The target was a BRCT domain-containing protein from Malus.

Target sequence: MTEGSSPAKTFVGVRFLLLGFDPFDKHQVRSKLVDCGGEDVAHYSPNCTHVIVDKIVYDDPVCVAARNDAKTLVTALWVHHSFDVELPIDPTWKMGPRSSHVSI

Starting antibody Fv, numbered sequentially along each chain: VH: EVQLLESGGGLVQPGGSLRLSCAASGFTGFSSVMSWVRQAPGKGLEWVSAIDLFGGSTYYADSVKGRFTISRDNSKNTLYLQMNSLRAEDTAVYYCAKKESPIFYWGQGTLVTVSS VL: DIQMTQSPSSLSASVGDRVTITCRASQSSISGPNWYQQKPGKAPKLLIYATDKLQSGVPSRFSGSGSGTDFTLTISSLQPEDFATYYCQQLSLSFTLTFGQGTKVEIK

Predicted structure:
Amino acid sequence: MTEGSSPAKTFVGVRFLLLGFDPFDKHQVRSKLVDCGGEDVAHYSPNCTHVIVDKIVYDDPVCVAARNDAKTLVTALWVHHSFDVELPIDPTWKMGPRSSHVSI
Amino acid sequence: EVQLLESGGGLVQPGGSLRLSCAASGFTGFSSVMSWVRQAPGKGLEWVSAIDLFGGSTYYADSVKGRFTISRDNSKNTLYLQMNSLRAEDTAVYYCAKKESPIFYWGQGTLVTVSS
Amino acid sequence: DIQMTQSPSSLSASVGDRVTITCRASQSSISGPNWYQQKPGKAPKLLIYATDKLQSGVPSRFSGSGSGTDFTLTISSLQPEDFATYYCQQLSLSFTLTFGQGTKVEIK
């Protein structure tokens, strides 16, 4: 056992809401966020920093509110990629075809 | 529309090797799962292998561990299965399956026949 | 991992019959099972996902039910095109796709 091994702090300061996920995908995304310092909020509020969606959903009322309130609005790709590289990637990062966009 | 297109199947002798490919297109979700599932003639569906979105975790059925290697190239949206030390019981149609919440999508399959 | 035990392994039925197929999981899963129909030479076709949700384009005579570890696929009035093999399936948190052994529905 290695001394000093600890979870990455990739998502410290992230207070997130997950929107539109099925239970399996929600569990996978939530586990990455929480294990790396993120805080799951129960609903959209001023305390929320990030709204994370399964698919691009432009007109959902929560997504509209997030844009109006200047919250970070991203897809699950942001979570998966940031987790993989152990650092929060730029939400405007493109990964392969245009469907790989991490932000709305 | 989503599509999965398998290729690379064929006839091979026991002990031989094949590499299967699965080209994915039209997917907009970011589910972490792609899989290979096979079906021997007249038999049921058998899971073979799975890989997460970035290839950090790979999973194998006991029947193929040490002989098969799953990989993916996200720049090409392509899933691979390298099959080595092939045996007659590996004869099957091999399906590619990709999760896009809430379901899996399936290709039409590619036939692998392992025969002398 | 989850093991899926499906019953019966085959059944004979007539057009118009109500058909019930059961699937028992060795442990519950986060999503609940999917049900597939498969005809010879074809890829599996999804009928029901997450226990009881009907896939788009699937006739309403197909329904799913169950909770915990016990699940059922029902065909309320069997049609000629429904003679096929049916599989239940779950996805484990270890990324394994676990299938029941299948139920062949044949013409009586």

All structures and binding effects here are computed estimates, and none has been tested experimentally.

## Design 1: light-chain G32E and S94N

With light-chain G32E and S94N, the binder was predicted to be tighter than the starting design. Neither position, in CDR-L1 and CDR-L3 respectively, held a steady target contact before or after. The pose shifted and heavy-chain Phe30 picked up target Pro97, but local contacts did not explain the gain. Both substitutions were carried forward.

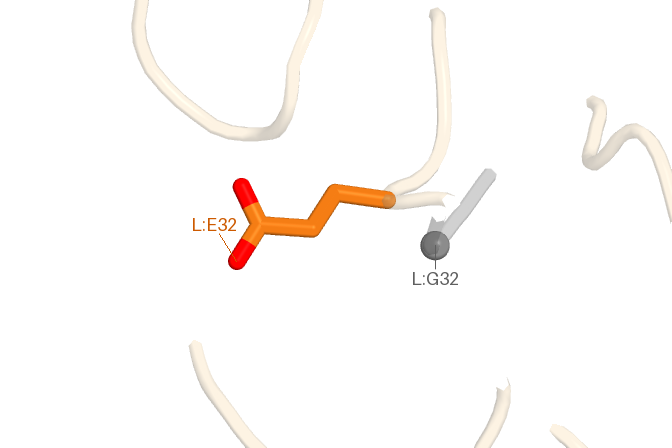
Light-chain G32E, with the old side chain in gray and the new in orange; target residues, blue in these close-ups, are too distant to appear here. Each close-up shows one of several predicted models, with close polar atoms joined by dashes; the text goes by what most predictions agree on, which may be fewer bonds.

## Design 2: heavy-chain P102S, light-chain L93N

The heavy-chain P102S, light-chain L93N variant was expected to bind more tightly than the running best. CDR-H3 position 102 only grazed target Asp22 either way. Light-chain Leu93 had rested against target Phe24 and His27, whereas Asn93 just brushed Phe24. Heavy-chain Phe30 also lost target Pro97, and heavy-chain Ser101 lost a hydrogen bond to Asp22. These losses offered no explanation for the improvement, but the pair joined the running best.

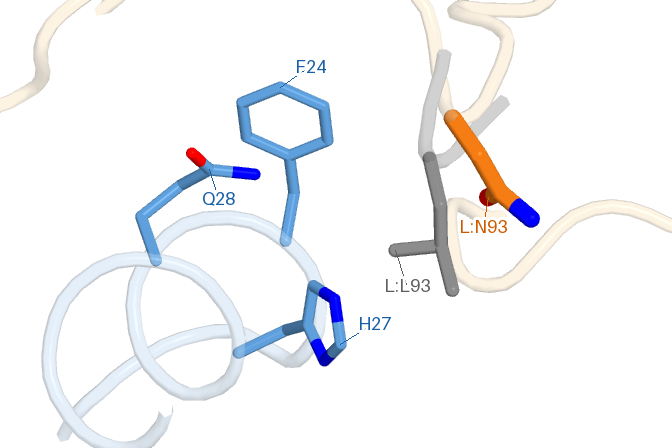
Light-chain L93N beside target Phe24, His27 and Gln28.

## Design 3: heavy-chain S101E, light-chain L91R

The predicted effect of heavy-chain S101E with light-chain L91R was strongly detrimental. The variant could not be placed reliably on the target. Ser101 had sat at the edge of target Asp22 and Asp25, where a glutamate could be repelled, and Leu91 had covered target Phe24, a hydrophobic spot probably ill-suited to arginine. Either could have been responsible, and neither was kept.

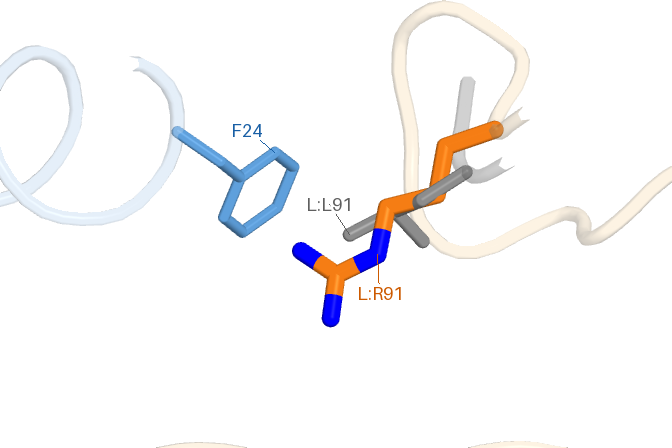
Light-chain L91R near target Phe24, with the variant laid onto the earlier pose.

## Design 4: heavy-chain F30S and K99E

Modeled binding under heavy-chain F30S and K99E was severely impaired, leaving no trustworthy pose. Lys99 in CDR-H3 had formed salt bridges with target Asp22 and Asp25 while lying against Phe24, so reversing its charge presumably turned attraction into repulsion. Serine also removed the CDR-H1 ring that had contacted target Thr75 and Leu77. Both were dropped.

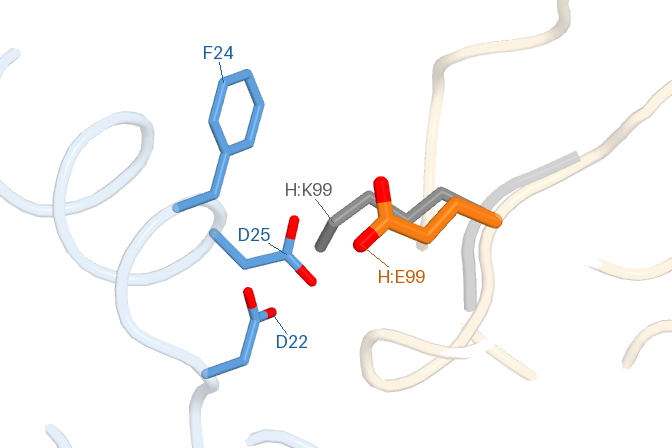
Heavy-chain K99E near target Asp22, Phe24 and Asp25, overlaid on the earlier pose.

## Design 5: light-chain I30M and S92A

Light-chain I30M with S92A came out roughly level with the running best in predicted binding. Met30 covered target Pro23, Phe24 and His27 just as Ile30 had, suggesting that either hydrophobic side chain could serve this patch. Position 92 stayed at the fringe of Phe24. The running best was unchanged.

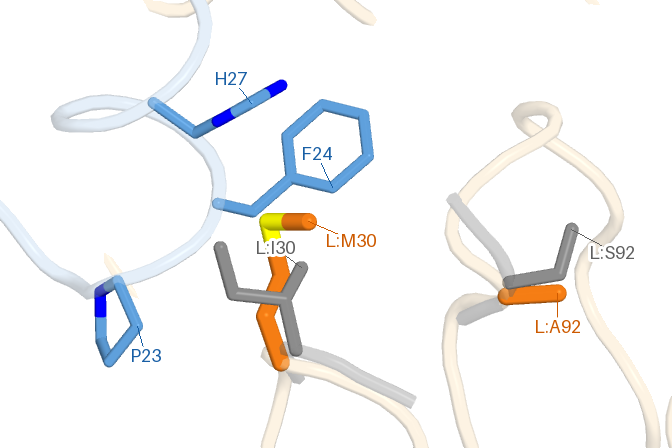
Light-chain I30M and S92A with target Pro23, Phe24 and His27.

## Design 6: heavy-chain S31L, light-chain S92A

The variant carrying heavy-chain S31L and light-chain S92A was expected to bind far less tightly than the running best. Ser31 had hydrogen-bonded to target Asp25; leucine could not, and met Leu77 instead. In the shifted pose, heavy-chain Leu53 gained target His80 and Phe54 gained His81 and Asp84, while heavy-chain Phe30 lost Leu77 and Val33 lost Phe24.

Ala92 again only skimmed Phe24 and had been tolerated in design 5, making S31L the likelier cause. Neither was retained.

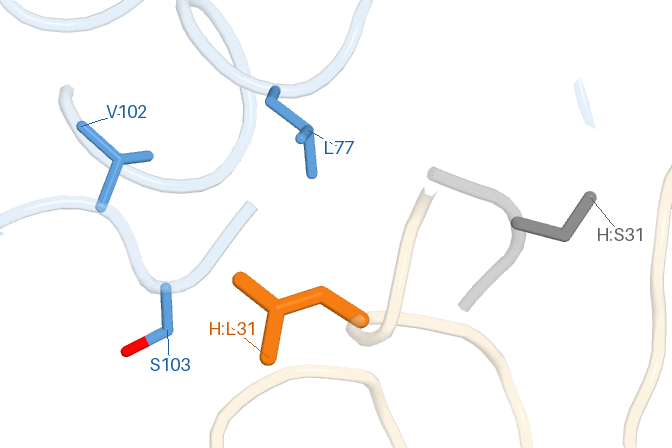
Heavy-chain S31L near target Leu77, Val102 and Ser103, with the old binder laid onto the new pose.

## Design 7: heavy-chain S31F and F54Y

Heavy-chain S31F and F54Y together had an unfavorable predicted effect. Phe31 gave up the hydrogen bond to target Asp25 and found no stable partner. In CDR-H2, Tyr54 kept the contact with target His80 and added Leu77, but the pose moved and heavy-chain Phe30 lost Leu77. The extra aromatic contact apparently did not compensate, and the pair was set aside.

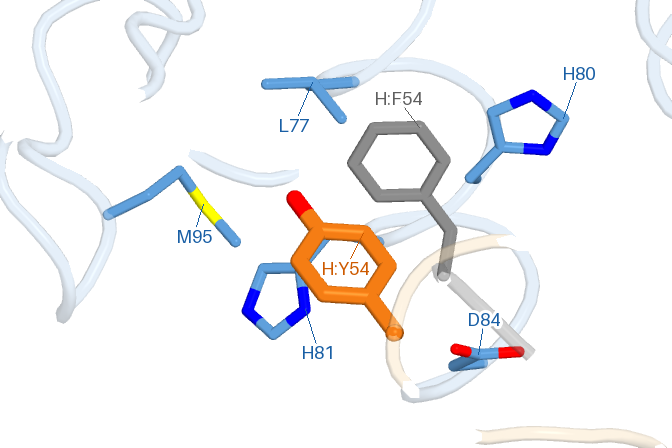
Heavy-chain F54Y among target Leu77, His80, His81, Asp84 and Met95, with the old binder laid onto the new pose.

## Design 8: heavy-chain S31A and F54R

Under heavy-chain S31A and F54R, computed binding was badly impaired. Ala31, lacking the hydroxyl, lost target Asp25, and the pose shifted again. Arg54 still lay against target His80 but formed no salt bridge. That even a small residue failed to hold Asp25 suggested a role for the serine hydroxyl, although the loss of the Phe54 ring may have contributed too. Both were discarded.

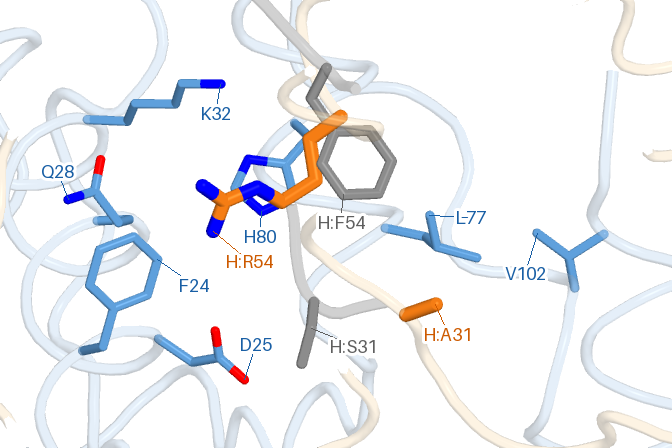
Heavy-chain F54R and S31A, with target residues including Phe24, Asp25, Leu77 and His80.

## Design 9: heavy-chain S101K, light-chain S31D

With heavy-chain S101K and light-chain S31D, the binder was predicted to be looser than the running best. Lys101 went beyond serine's marginal contacts, making a salt bridge with target Asp54 and a hydrogen bond to the Gly20 backbone. Light-chain position 31, previously just touching Phe24, now put a negative charge near target Asp22. That repulsion may have outweighed the lysine's contacts, but the two effects were not separated. Neither went forward.

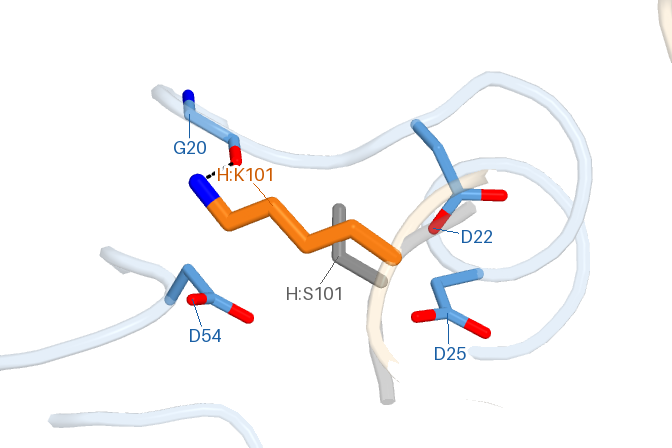
Heavy-chain S101K with target Gly20, Asp22, Asp25 and Asp54.

## Design 10: heavy-chain G55D and S102P

The heavy-chain G55D, S102P variant was expected to bind much more weakly than the running best, and had no dependable pose. Gly55 had made no steady contact and Ser102 had only grazed target Asp22, so contacts explained little. Proline had been compatible with a bound pose earlier, which cast suspicion on Asp55, perhaps because CDR-H2 needed glycine's backbone freedom. The running best stood.

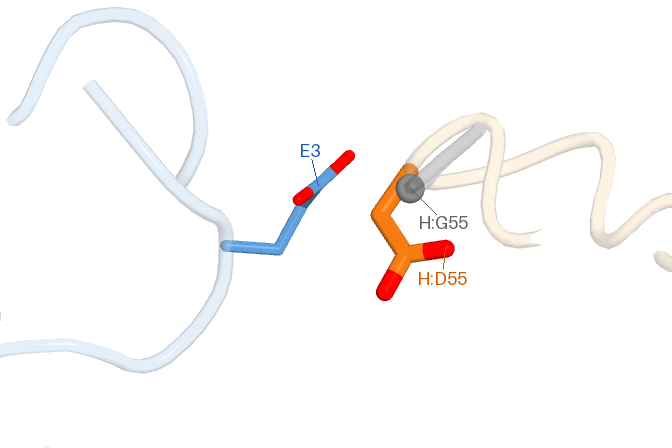
Heavy-chain G55D near target Glu3, with the variant laid onto the earlier pose.

## Design 11: heavy-chain F30I and F54N

The modeled effect of heavy-chain F30I and F54N was highly detrimental. As the pose shifted, position 30 traded target Thr75 and Leu77 for Ala76 and His101, and position 54 traded its contact with His80 for a hydrogen bond to Asp84. Smaller side chains probably could not replace the broad surface these rings presented to the helical patch. Both were rejected.

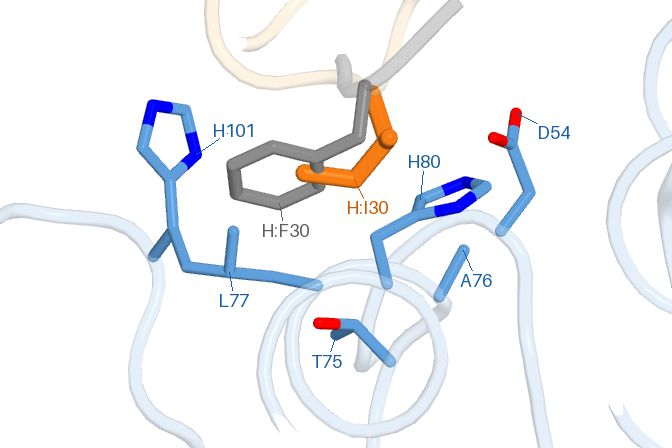
Heavy-chain F30I with target Asp54, Thr75, Ala76, Leu77, His80 and His101.

## Design 12: heavy-chain S31T and F54L

Predicted binding under heavy-chain S31T and F54L fell sharply. Thr31 retained a hydroxyl yet lost the hydrogen bond to target Asp25, possibly because its branched shape altered the geometry. Leu54 kept target His80 and added His81 in a shifted pose. Even these chemically conservative substitutions were poorly tolerated together, and neither was kept.

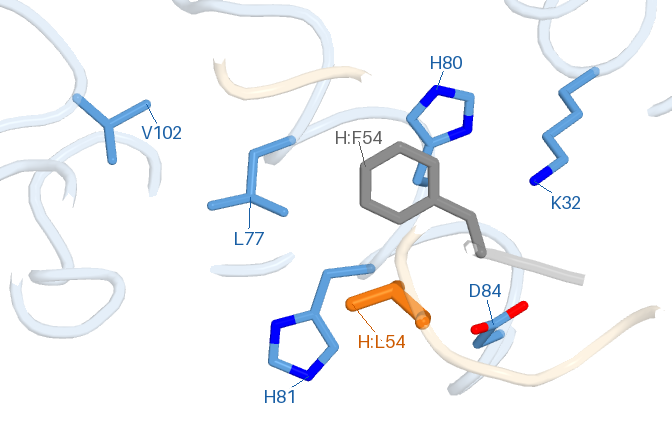
Heavy-chain F54L with target residues including Leu77, His80, His81 and Asp84.

## Design 13: heavy-chain F30Y, light-chain N93V

Heavy-chain F30Y with light-chain N93V gave a binder predicted to be tighter than the running best. Where Phe30 had contacted target Thr75 and Leu77, Tyr30 settled against Phe21, Asp25 and Ala76 and hydrogen-bonded to His80. Heavy-chain Phe54 gained target Leu77.

On the light chain, Val93 replaced asparagine's faint touch on Phe24 with packing against target His27 and a backbone hydrogen bond to Gln28. Either substitution could have helped, and both entered the running best.

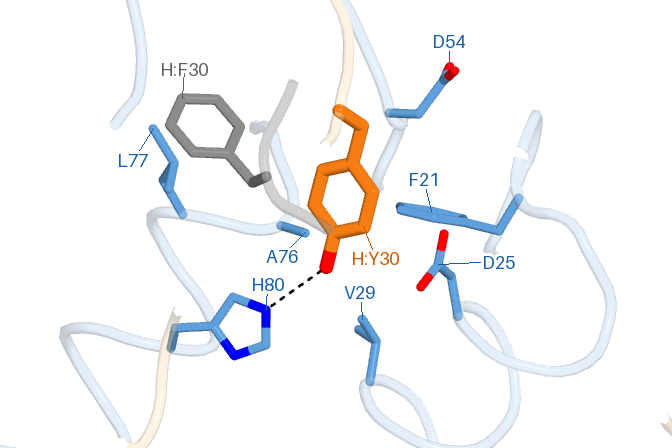
Heavy-chain F30Y with target residues including Phe21, Asp25, Ala76 and His80.

## Design 14: heavy-chain F54W, light-chain L91F

The heavy-chain F54W, light-chain L91F variant was expected to bind less tightly than the running best. Trp54 still met target Leu77 and His80, and Phe91 still met Phe24, so the extra bulk found no new partners. Light-chain Glu32 lost a contact it had by then acquired with target Pro23, and Val93 lost its backbone bond to Gln28. The larger rings may have nudged the light chain out of place. Both were dropped.

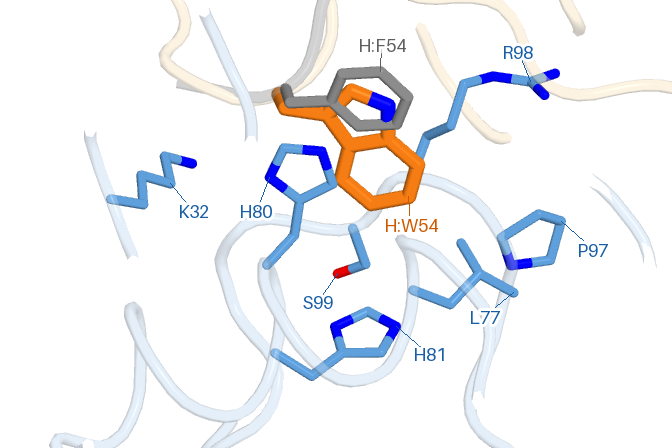
Heavy-chain F54W with target residues including Leu77, His80, His81 and Pro97.

## Design 15: heavy-chain S101D, light-chain L91E

Heavy-chain S101D and light-chain L91E had a strongly adverse predicted effect, and no reliable complex emerged. The pair added negative charge where Ser101 had bordered target Asp22 and Asp25 and where Leu91 had covered Phe24. Repulsion and loss of hydrophobic contact were both plausible causes. Neither substitution was retained.

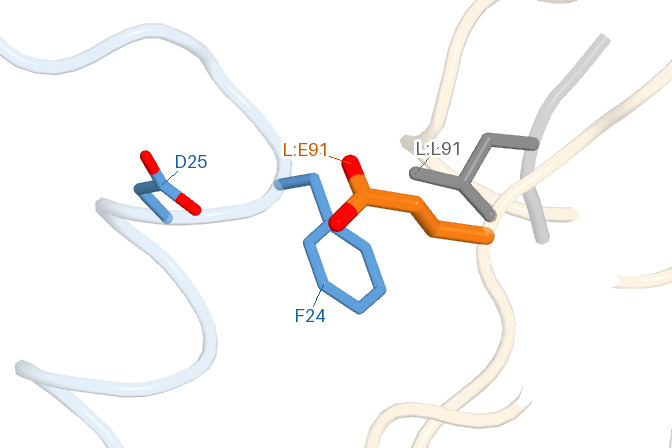
Light-chain L91E near target Phe24 and Asp25.

## Design 16: heavy-chain Y30F, light-chain V93I

Computed binding under heavy-chain Y30F and light-chain V93I was impaired. Ile93 preserved valine's contacts with target His27 and Gln28. Phe30, however, lost the hydrogen bond to target His80 and the packing against Phe21, Asp25 and Ala76, and only skimmed Asp54 and Leu77. This suggested that the tyrosine hydroxyl anchored the ring, though the reversal was not tested alone. Tyr30 and Val93 stayed.

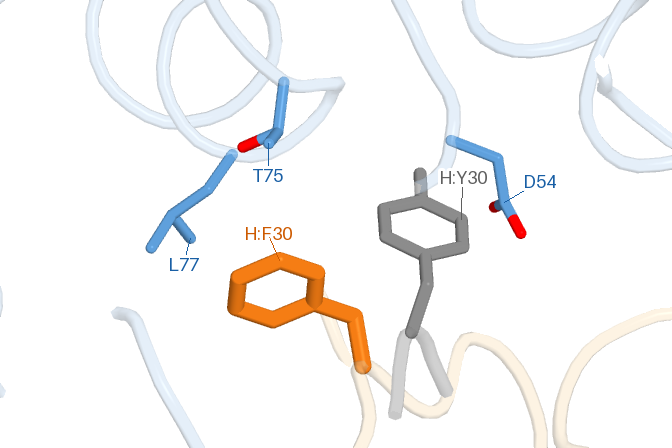
Heavy-chain Y30F near target Asp54, Thr75 and Leu77, with the old binder laid onto the new pose.

## Design 17: light-chain E32G and V93L

With light-chain E32G and V93L, predicted binding was about on par with the running best. Gly32 lost target Pro23, and Leu93 kept His27 but not the backbone bond to Gln28. Neither lost contact therefore appeared essential in this background. The running best was left as it was.

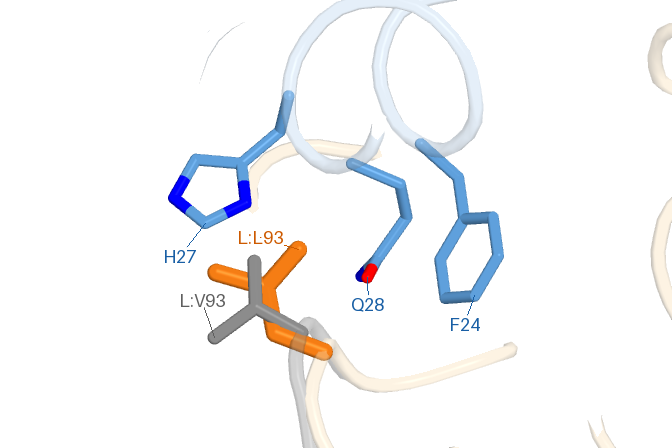
Light-chain V93L with target Phe24, His27 and Gln28.

## Design 18: heavy-chain S101F, light-chain L91N

The heavy-chain S101F, light-chain L91N variant was expected to bind far less tightly than the running best, and yielded no credible pose. Phenylalanine brought a bulky nonpolar ring to serine's place beside target Asp22 and Asp25, while asparagine replaced leucine's hydrophobic cover on Phe24. Either mismatch could have sufficed, and both were discarded.

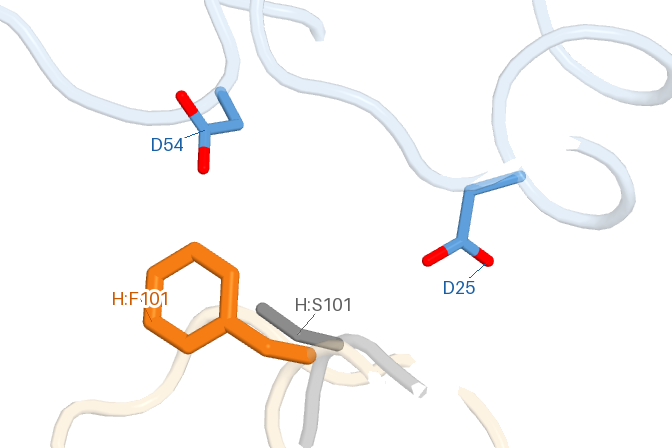
Heavy-chain S101F near target Asp25 and Asp54, overlaid on the earlier pose.

## What the predictions favored

Design 13 was the best overall, with a confidently modeled interface and much better predicted binding than the start. It carried heavy-chain F30Y and P102S, and light-chain G32E, L93V and S94N.

Final sequence: VH: EVQLLESGGGLVQPGGSLRLSCAASGFTGYSSVMSWVRQAPGKGLEWVSAIDLFGGSTYYADSVKGRFTISRDNSKNTLYLQMNSLRAEDTAVYYCAKKESSIFYWGQGTLVTVSS VL: DIQMTQSPSSLSASVGDRVTITCRASQSSISEPNWYQQKPGKAPKLLIYATDKLQSGVPSRFSGSGSGTDFTLTISSLQPEDFATYYCQQLSVNFTLTFGQGTKVEIK

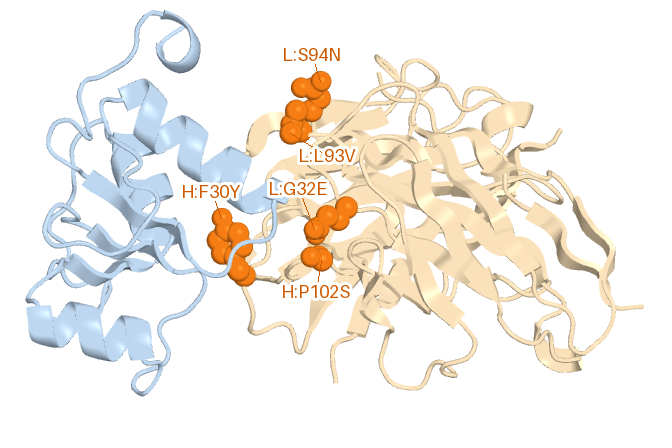
The final complex, with the target in pale blue, the binder in pale orange and side chains differing from the start as orange spheres.

The predictions favored hydrophobic side chains around target Phe24 and its neighbors, supplied by heavy-chain Val33 and light-chain Ile30, Leu91 and Phe95. Methionine seemed acceptable at light-chain 30, and valine or leucine at light-chain 93 against His27. Target Asp22 and Asp25 called for a positive partner, heavy-chain Lys99, with CDR-H1 serine donating a hydrogen bond to Asp25 (Ser31 in earlier models, Ser32 in the final one). Around target Ala76, Leu77 and His80, the models preferred heavy-chain aromatics: Tyr30 for its ring and hydroxyl, and Phe54 for packing.

The predictions argued against acidic residues near Asp22 and Asp25, polar or charged residues at light-chain 91, and replacing heavy-chain Ser31, Phe54, Gly55 or Ser101. Since substitutions always came in pairs, these position-specific preferences remained inferences.